# Interface mutations in a nanobody designed against Shimia PilP

The starting design was a 119-residue nanobody (VHH), modelled with its CDR2, CDR3 and part of its framework lying against β-strands of the pilus assembly protein PilP from Shimia.

Target sequence: MSDKTPKHVADQATTKGAMRQRNRLTLIGVMGNEKNPYALLMTTNRRILRVKLGDNTPGGRVAAIGKDTIVLNGGGRTTTLEIPG

Starting nanobody sequence: QVQLVESGGGMVQPGGSLRLSCAASGFTFSDYDMSWVRRAPGKGPEWVSYISKSGSTTLYADSVKGRFTISRDNAKNTLYLQMNSLKPEDTALYYCARISKDTGELDYWGQGTQVTVSS

In silico complex, binder last:
């Protein structure tokens, strides 16, 4: 499954243009300690966001920060980013 | 075609336990990270838990950490959510969801299974 929502679901979907713009967050690092982790996210214009649990980002609110993973949740969507390998 | 079918919901009293299952078909289950998402009445979807494709990494929303355990059996194409110490605020329709390899967004989910926690 390389890059596509199934066609029957996509045919019912709203426009996808706005989604592609905000989907370009990259998780570049996780720092801090287990009790107070924070993450570094890079935006499409190469700005660095430093975020902690509960912070808002262009991709949604930070729902969880793992060792090499972040979960963003908001606007009815959930996005999971991993450090590029 | 991709299918995800949740089961195991029901009614329980506060403090009770339930185990949800999600049967996956139509794709190579072991290639995909998975999540559980829930929708309480009158609210939007809330992310609950994440598990990596190998099962080696799990994450939980703060509201369920320590009470819920996500797991998977790649040989049986099945995702699980063990829910303990259930509270009334856990009442929701629970969805099993597949995470897109390309975008990290949820690209497929099932019909959901209802969990109701009430005295």
């Amino acid at each position: 499954m390389s890059d596509k929502t199934p066609k029957h679901v996509a045919d019912q979907a709203t426009t996808k243009g706005a989604m592609r713009q905000r989907n370009r967050l990259t998780l570049i690092g996780v720092m801090g300690n287990e009790k107070n982790p924070y993450a570094l996210l890079m935006t499409t214009n190469r700005r660095i966001l430093r975020v902690k649990l509960g912070d808002n980002t262009p991709g949604g609110r930070v729902a969880a920060i793992g060792k090499d993973t972040i979960v963003l949740n908001g606007g009815g969507r959930t996005t999971t980013l991993e450090i590029p390998g | 075609q991709v299918q995800l079918v949740e089961s195991g919901g029901g009614m329980v009293q506060p403090g009770g336990s339930l185990r949800l299952s999600c049967a996956a078909s139509g794709f190579t289950f072991s290639d995909y990270d998975m999540s559980w998402v829930r929708r309480a009445p009158g609210k939007g979807p809330e992310w609950v838990s994440y598990i990596s494709k190998s099962g080696s990494t799990t994450l939980y929303a703060d509201s369920v950490k320590g009470r819920f355990t996500i797991s998977r059996d790649n040989a049986k194409n099945t995702l699980y959510l063990q829910m303990n110490s259930l509270k009334p605020e856990d009442t929701a329709l629970y969805y099993c969801a597949r995470i897109s390899k390309d975008t990290g967004e949820l690209d497929y989910w099932g019909q959901g299974t209802q969990v109701t926690v009430s005295s």

All structures were computed, and every statement about binding is a prediction drawn from a modelled interface, not a measurement. Numbering is sequential along each chain and follows no antibody scheme. Residues belong to the nanobody unless assigned to the target.

Framework W47 lay across target A63, A64, V71, N73 and T78, and P45 rested on target G76. In CDR2, L59 covered target A64, G66 and T69, while Y50 contacted target T69 and T80 and hydrogen-bonded to target E82, which also lay near D33 of CDR1. In CDR3, I99, E105 and L106 met target T80, T79 and T78, respectively, and G104 formed a main-chain hydrogen bond with target T80. Each variant was made from, and compared with, the best design so far, termed the parent sequence.

## 1. T103N

T103N was predicted to be harmful. In the parent sequence, this CDR3 threonine only grazed target T79 and L81, yet the asparagine variant could not be placed reliably on the target. Such light contacts did not explain the loss.

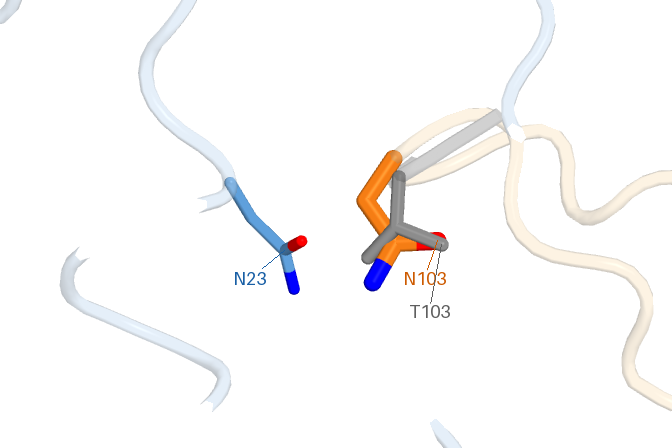
T103N overlaid on the parent pose, with the old side chain in gray, the new one in orange and target N23 in blue. Each close-up shows one of several predicted models, with close polar atoms joined by dashes; the text counts only contacts that most of the models share.

## 2. E105Y+D107F

With E105Y+D107F, the modelled interaction got weaker. E105 had rested against target T79, whereas D107 had no stable partner. Exchanging both CDR3 carboxylates for bulky aromatic rings left the binding mode uncertain, and the two effects could not be separated.

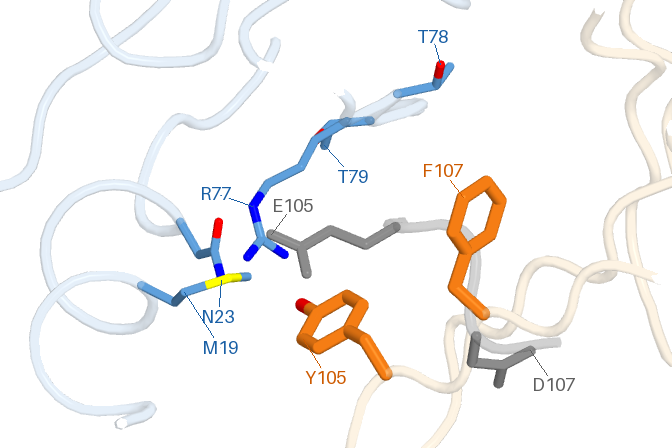
E105Y+D107F overlaid on the parent pose, with target M19, N23, R77, T78 and T79.

## 3. D33N

D33N was predicted to be very helpful. The CDR1 aspartate had held a negative charge close to target E82. Asparagine, similar in size but neutral and able to donate hydrogen bonds, formed one with that glutamate, so the gain probably came from turning a repulsion into an attraction. The nanobody also shifted: Y50 lost its hydrogen bond to target E82, and E105 gained a salt bridge with target R77. This variant became the parent sequence.

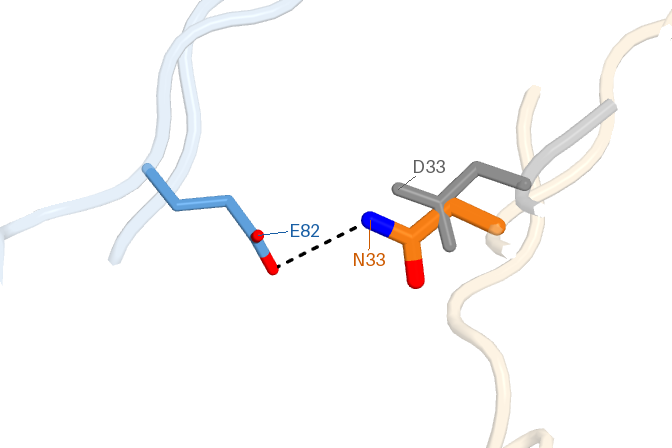
D33N shown with target E82.

## 4. D31S+S100D

D31S+S100D was predicted to be harmless but offered no clear gain. Neither position 31 in CDR1 nor position 100 in CDR3 engaged the target consistently before or after mutation, which may explain why relocating a charge mattered little. The parent sequence was retained.

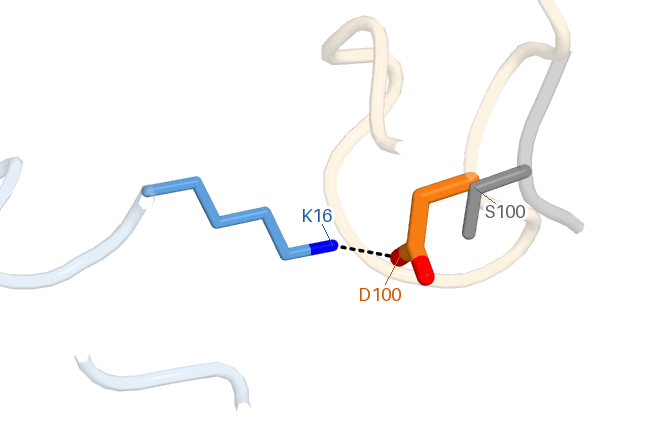
S100D shown with target K16.

## 5. L59I+D107E

The modelled interaction got much weaker with L59I+D107E. Isoleucine kept the leucine's contacts with target G66 and T69 but lost target A64, perhaps because it branches closer to the backbone. Position 107 still lacked a stable partner. The nanobody moved, and the salt bridge between E105 and target R77 broke, so even a chemically conservative pair disturbed contacts elsewhere.

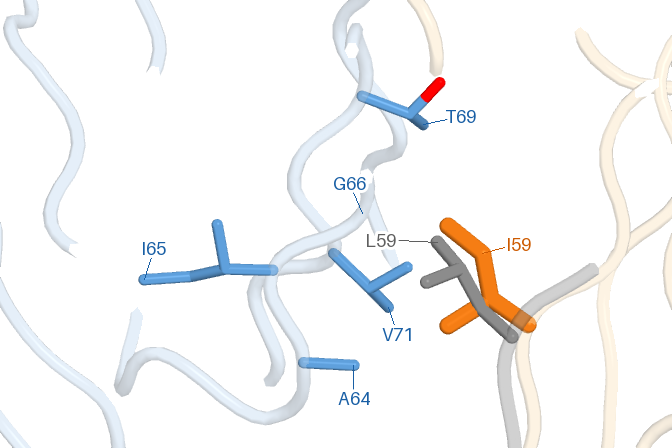
L59I shown with target A64, I65, G66, T69 and V71.

## 6. N33D+L106P

N33D+L106P was predicted to be very harmful. N33 had hydrogen-bonded to target E82 and L106 had leaned on target T78, but the variant gave no dependable complex. Aspartate presumably restored the charge repulsion, while proline may have distorted the CDR3 backbone.

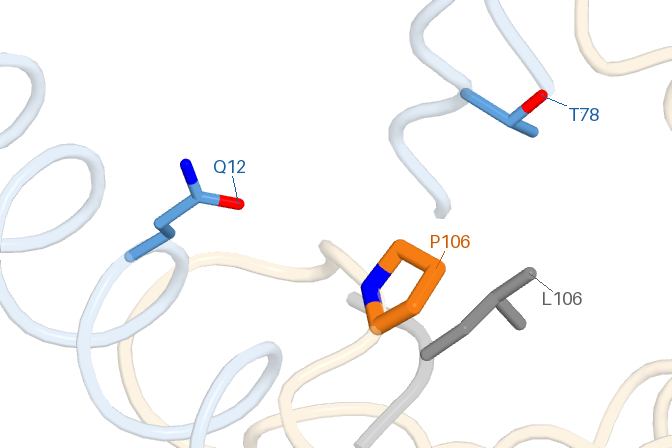
L106P shown with target Q12 and T78.

## 7. N33E+Y108W

Introducing N33E+Y108W made the modelled interaction much weaker. It replaced the hydrogen-bond partner of target E82 with an acid and enlarged a CDR3 residue that had only brushed target H8. No reliable pose emerged. Renewed repulsion was a plausible cause, although the tryptophan may have contributed.

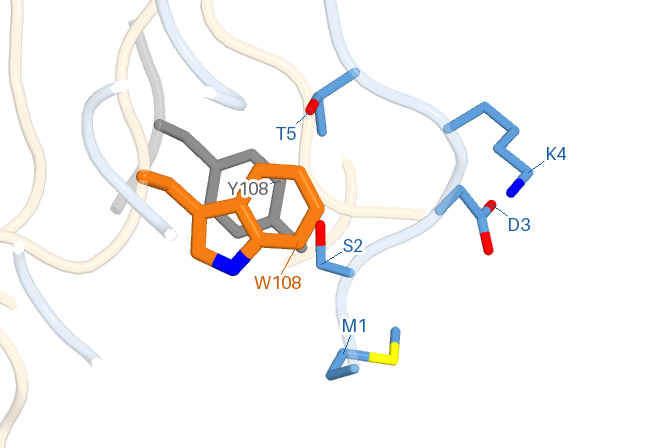
Y108W shown with target residues M1 to T5.

## 8. N33K+L106P

N33K+L106P was predicted to do substantial harm. Lysine might in principle have paired with target E82 in place of the asparagine, but the variant could not be positioned with confidence. Because proline again replaced the leucine against target T78, this result did not establish whether position 33 tolerates a positive charge.

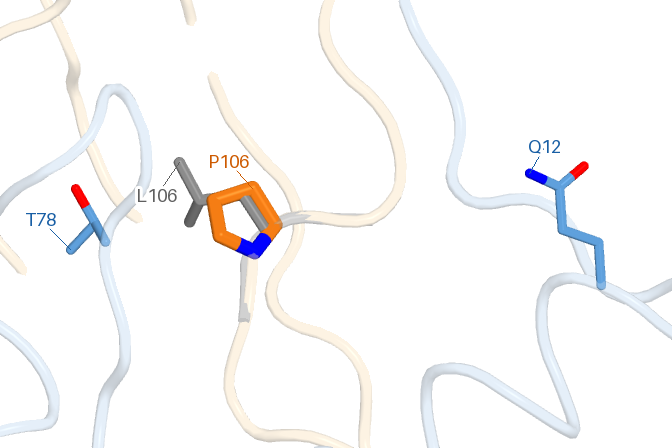
L106P in this variant, shown with target Q12 and T78.

## 9. I99Y+G104L

For I99Y+G104L, the modelled interaction got far weaker. Both CDR3 positions had engaged target T80, I99 by packing and G104 by a main-chain hydrogen bond. The variant had no well-defined pose. Glycine permits close backbone approach, so leucine may have obstructed that pairing, and the larger tyrosine may have added crowding.

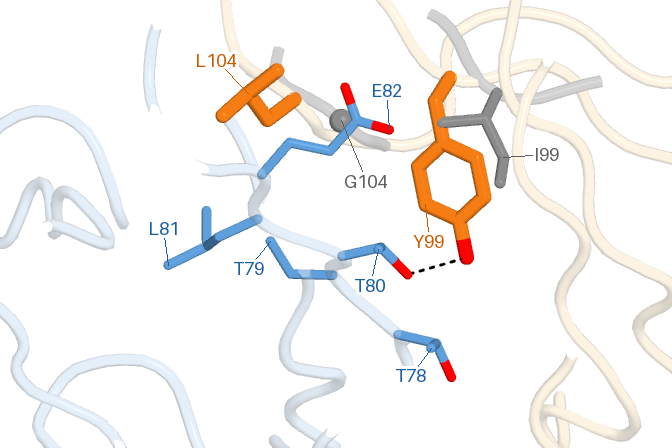
I99Y+G104L shown with target residues T78 to E82.

## 10. S100D+T103H

S100D+T103H was predicted to be harmful. Position 100 still made no lasting contact. H103 kept the threonine's faint contacts with target R20 and T79 and added equally faint ones with target T80 and L81, but the pose changed and E105 lost its packing against target T79. The tolerance of S100D in variant 4 pointed to histidine as the likelier cause.

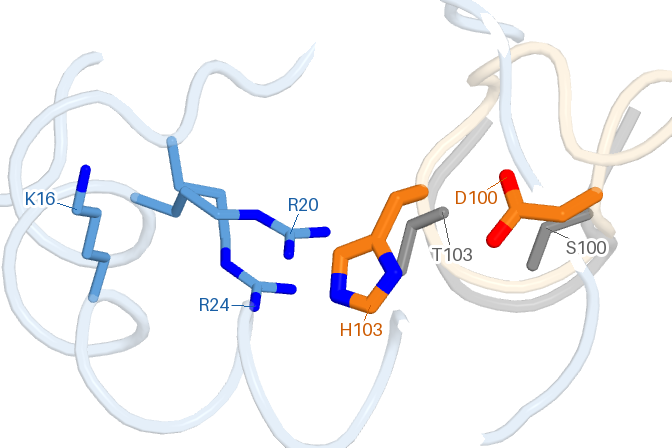
S100D+T103H shown with target K16, R20 and R24.

## 11. S56D+E105Y

S56D+E105Y greatly weakened the modelled interaction. S56 in CDR2 had no regular partner, but E105 had contacted target T79 and formed salt bridges with target K16 and R77. Tyrosine cannot supply that charge pairing, which may be why no convincing complex was obtained.

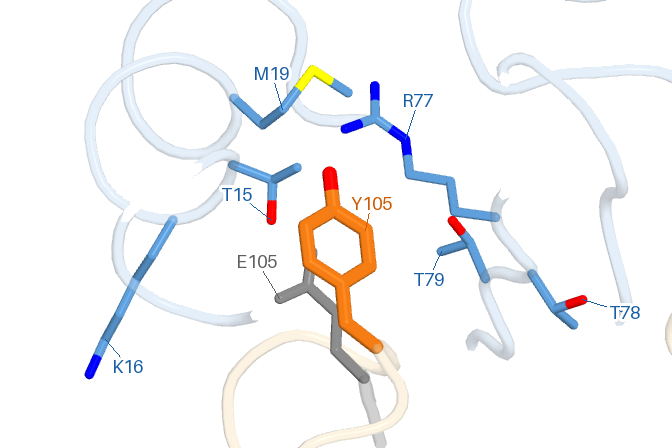
E105Y shown with target K16, M19, R77, T79 and their neighbours.

## 12. E105D+D107L

E105D+D107L was predicted to be very harmful. The variant's placement was uncertain. Aspartate kept the charge at position 105 but, being one methylene shorter, may have reached target K16 and R77 poorly. D107 had no stable target contact, although leucine there could have altered the loop.

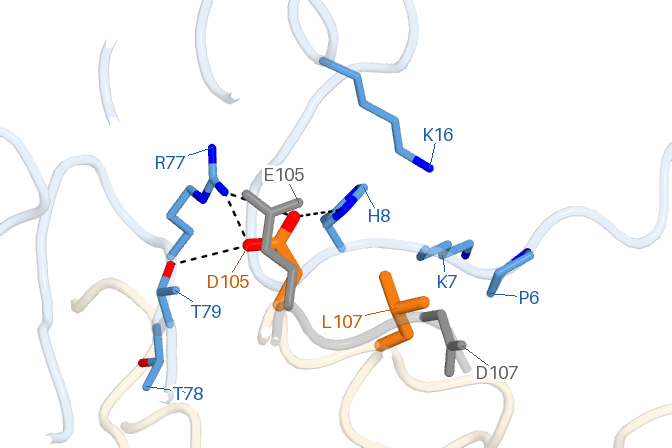
E105D+D107L shown with target residues including H8, K16, R77 and T79.

## 13. L106D+Y108I

With L106D+Y108I, the modelled interaction got stronger. Local contacts did not explain this: D106 only skimmed target T78, against which leucine had packed, and I108 lost the tyrosine's glancing contact with target H8. The nanobody resettled, however, and W47 gained a backbone hydrogen bond to target N73, suggesting an indirect benefit. Both mutations joined D33N in the parent sequence.

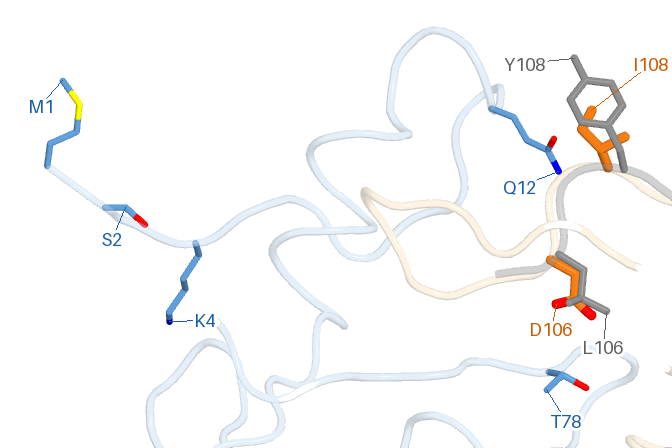
L106D+Y108I shown with target M1, S2, K4, Q12 and T78.

## 14. T57N+I99H

T57N+I99H was predicted to be helpful. In CDR2, T57 had scarcely reached target D68 and T69, whereas the longer asparagine hydrogen-bonded to both. In CDR3, histidine kept the contact with target T80 and extended it to target T78. As the pose adjusted, D106 settled against target R77 and T78 and gained a hydrogen bond to the latter's backbone. The new side chains appeared to suit this polar, threonine-rich surface, though neither was tested alone. Both were carried into the parent sequence.

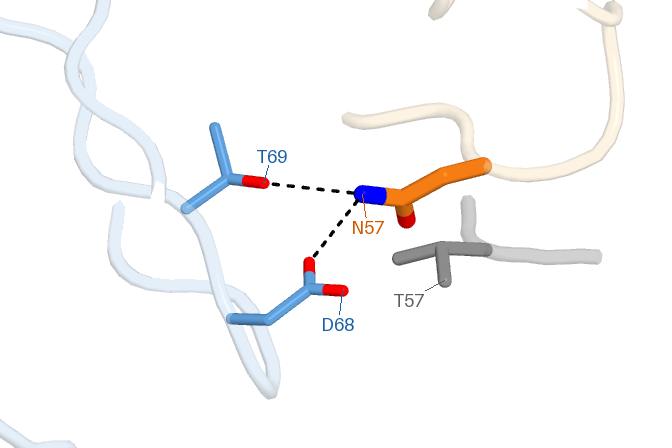
T57N shown with target D68 and T69.

## 15. L59S+I108Y

L59S+I108Y left the modelled interaction much weaker. L59 had covered target G66 and T69, while I108 had no consistent partner. The variant lacked a trustworthy pose. A small, polar serine probably could not replace the leucine's packing, but the return of tyrosine at position 108 may also have mattered.

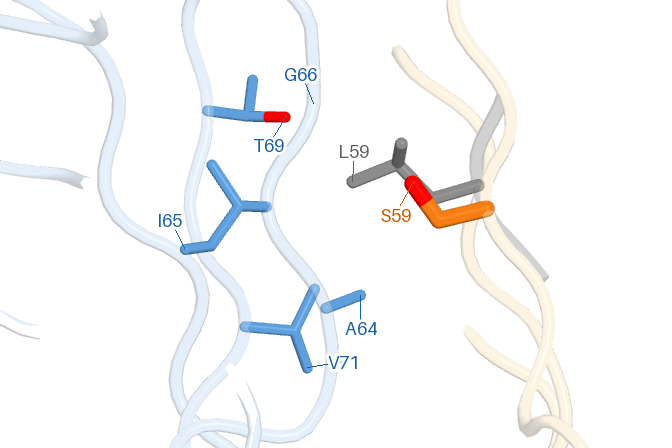
L59S shown with target A64, I65, G66, T69 and V71.

## 16. Y50N+I108Y

Y50N+I108Y was predicted to be highly harmful. The Y50 ring had lain against target T69 and T80; asparagine instead hydrogen-bonded to target T80, and Y108 lightly touched target T14 and T15. In the altered pose, N57 lost its hydrogen bond to target T69, and L59 and H99 lost their packing against target T69 and T78, respectively. The new polar bond apparently could not replace a ring that helped seat its neighbours, although I108Y may have shared responsibility.

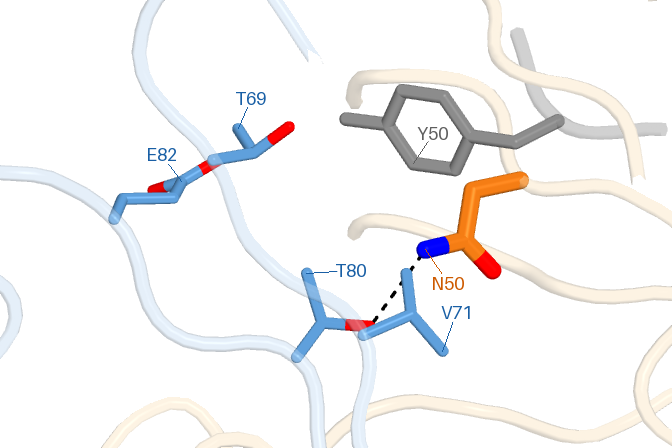
Y50N shown with target T69, V71, T80 and E82.

## 17. K53S+D106F

The modelled interaction got far weaker with K53S+D106F. K53 in CDR2 had made no persistent contact, whereas D106 had lain against target R77 and T78 and hydrogen-bonded to the latter's backbone. No reliable complex resulted, possibly because the bulky, nonpolar phenylalanine disrupted this close polar fit.

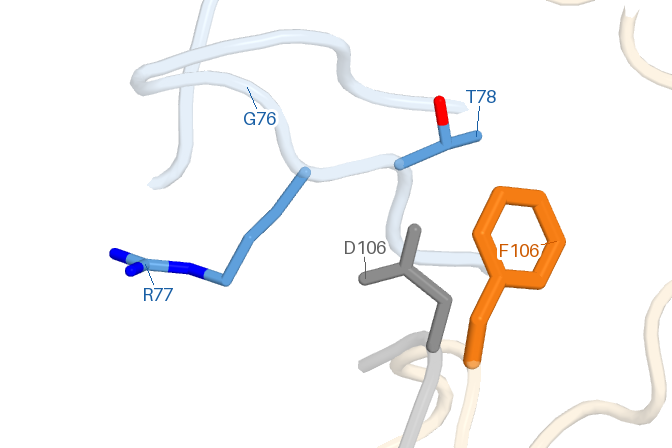
D106F shown with target G76, R77 and T78.

## 18. E105D+D106F

E105D+D106F was predicted to be very harmful. In the parent sequence, E105 had contacted target M19, R77 and T79, with a salt bridge to the arginine and a hydrogen bond to the methionine backbone. Shortening it while replacing D106 probably undermined the hold of CDR3 around target R77 and T78, and the pose was left unresolved.

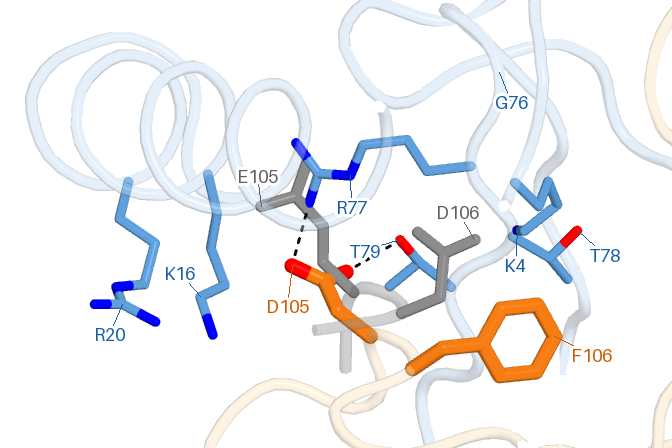
E105D+D106F shown with target residues including K16, R20, R77, T78 and T79.

## 19. T103H+D106F

With T103H+D106F, the modelled interaction got much weaker. In the parent sequence, T103 had rested on target R20 and D106 on target R77 and T78; the variant could not be placed with confidence. Each mutation had appeared in an earlier unfavorable pair, so either or both could have been responsible.

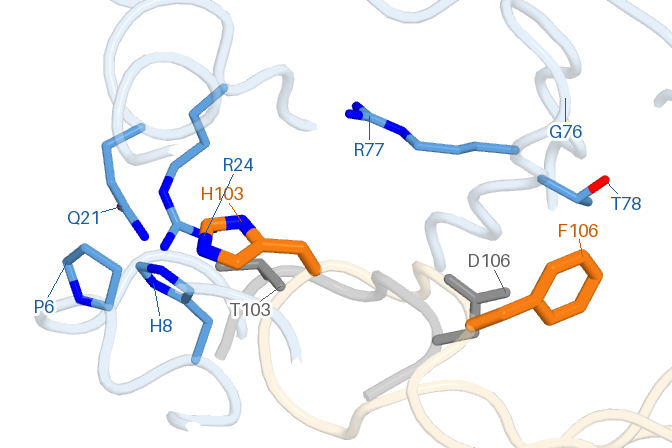
T103H+D106F shown with target residues including Q21, R24, R77 and T78.

## The resulting design and the target's preferences

The best design overall was variant 14, carrying D33N+T57N+I99H+L106D+Y108I. Its interface was modelled with confidence, and its predicted interaction was much stronger than that of the starting design.

Final nanobody sequence: QVQLVESGGGMVQPGGSLRLSCAASGFTFSDYNMSWVRRAPGKGPEWVSYISKSGSNTLYADSVKGRFTISRDNAKNTLYLQMNSLKPEDTALYYCARHSKDTGEDDIWGQGTQVTVSS

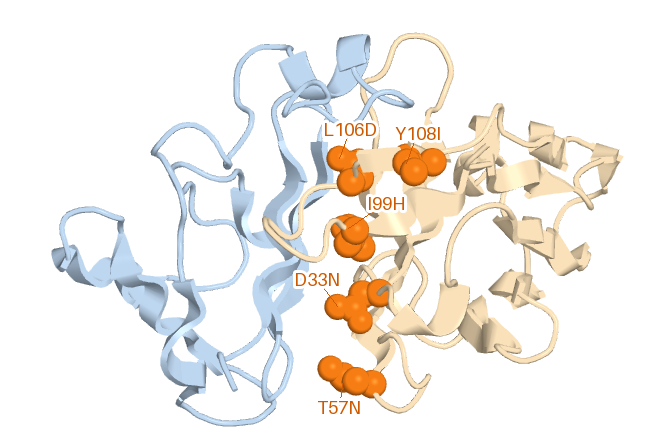
The whole final complex, with the target in pale blue, the nanobody in pale orange and side chains that differ from the start as orange spheres.

The predictions favored a neutral hydrogen-bond donor at position 33, opposite target E82, the only gain traced to a single mutation. They also favored broad packing across the target strands, supplied by aromatic W47 and Y50, aliphatic L59 and P45, although the two framework positions were never varied. N57, bonding to target D68 and T69, and H99, covering target T78 and T80, were beneficial as a pair.

Elsewhere in CDR3, the preferred pattern was threonine at 103, glycine at 104 for backbone pairing with target T80, and glutamate at 105 to reach target R77. Aspartate at 106, beside target T78, was favored together with isoleucine at 108.

The predictions argued against an acid at 33, asparagine or histidine at 103, and small polar replacements for Y50 or L59. Tyrosine at 99, bulk at 104, a shorter or aromatic residue at 105, and proline or phenylalanine at 106 also fared poorly. Most of these cautions came from paired mutations, so their assignment to individual positions remains an inference.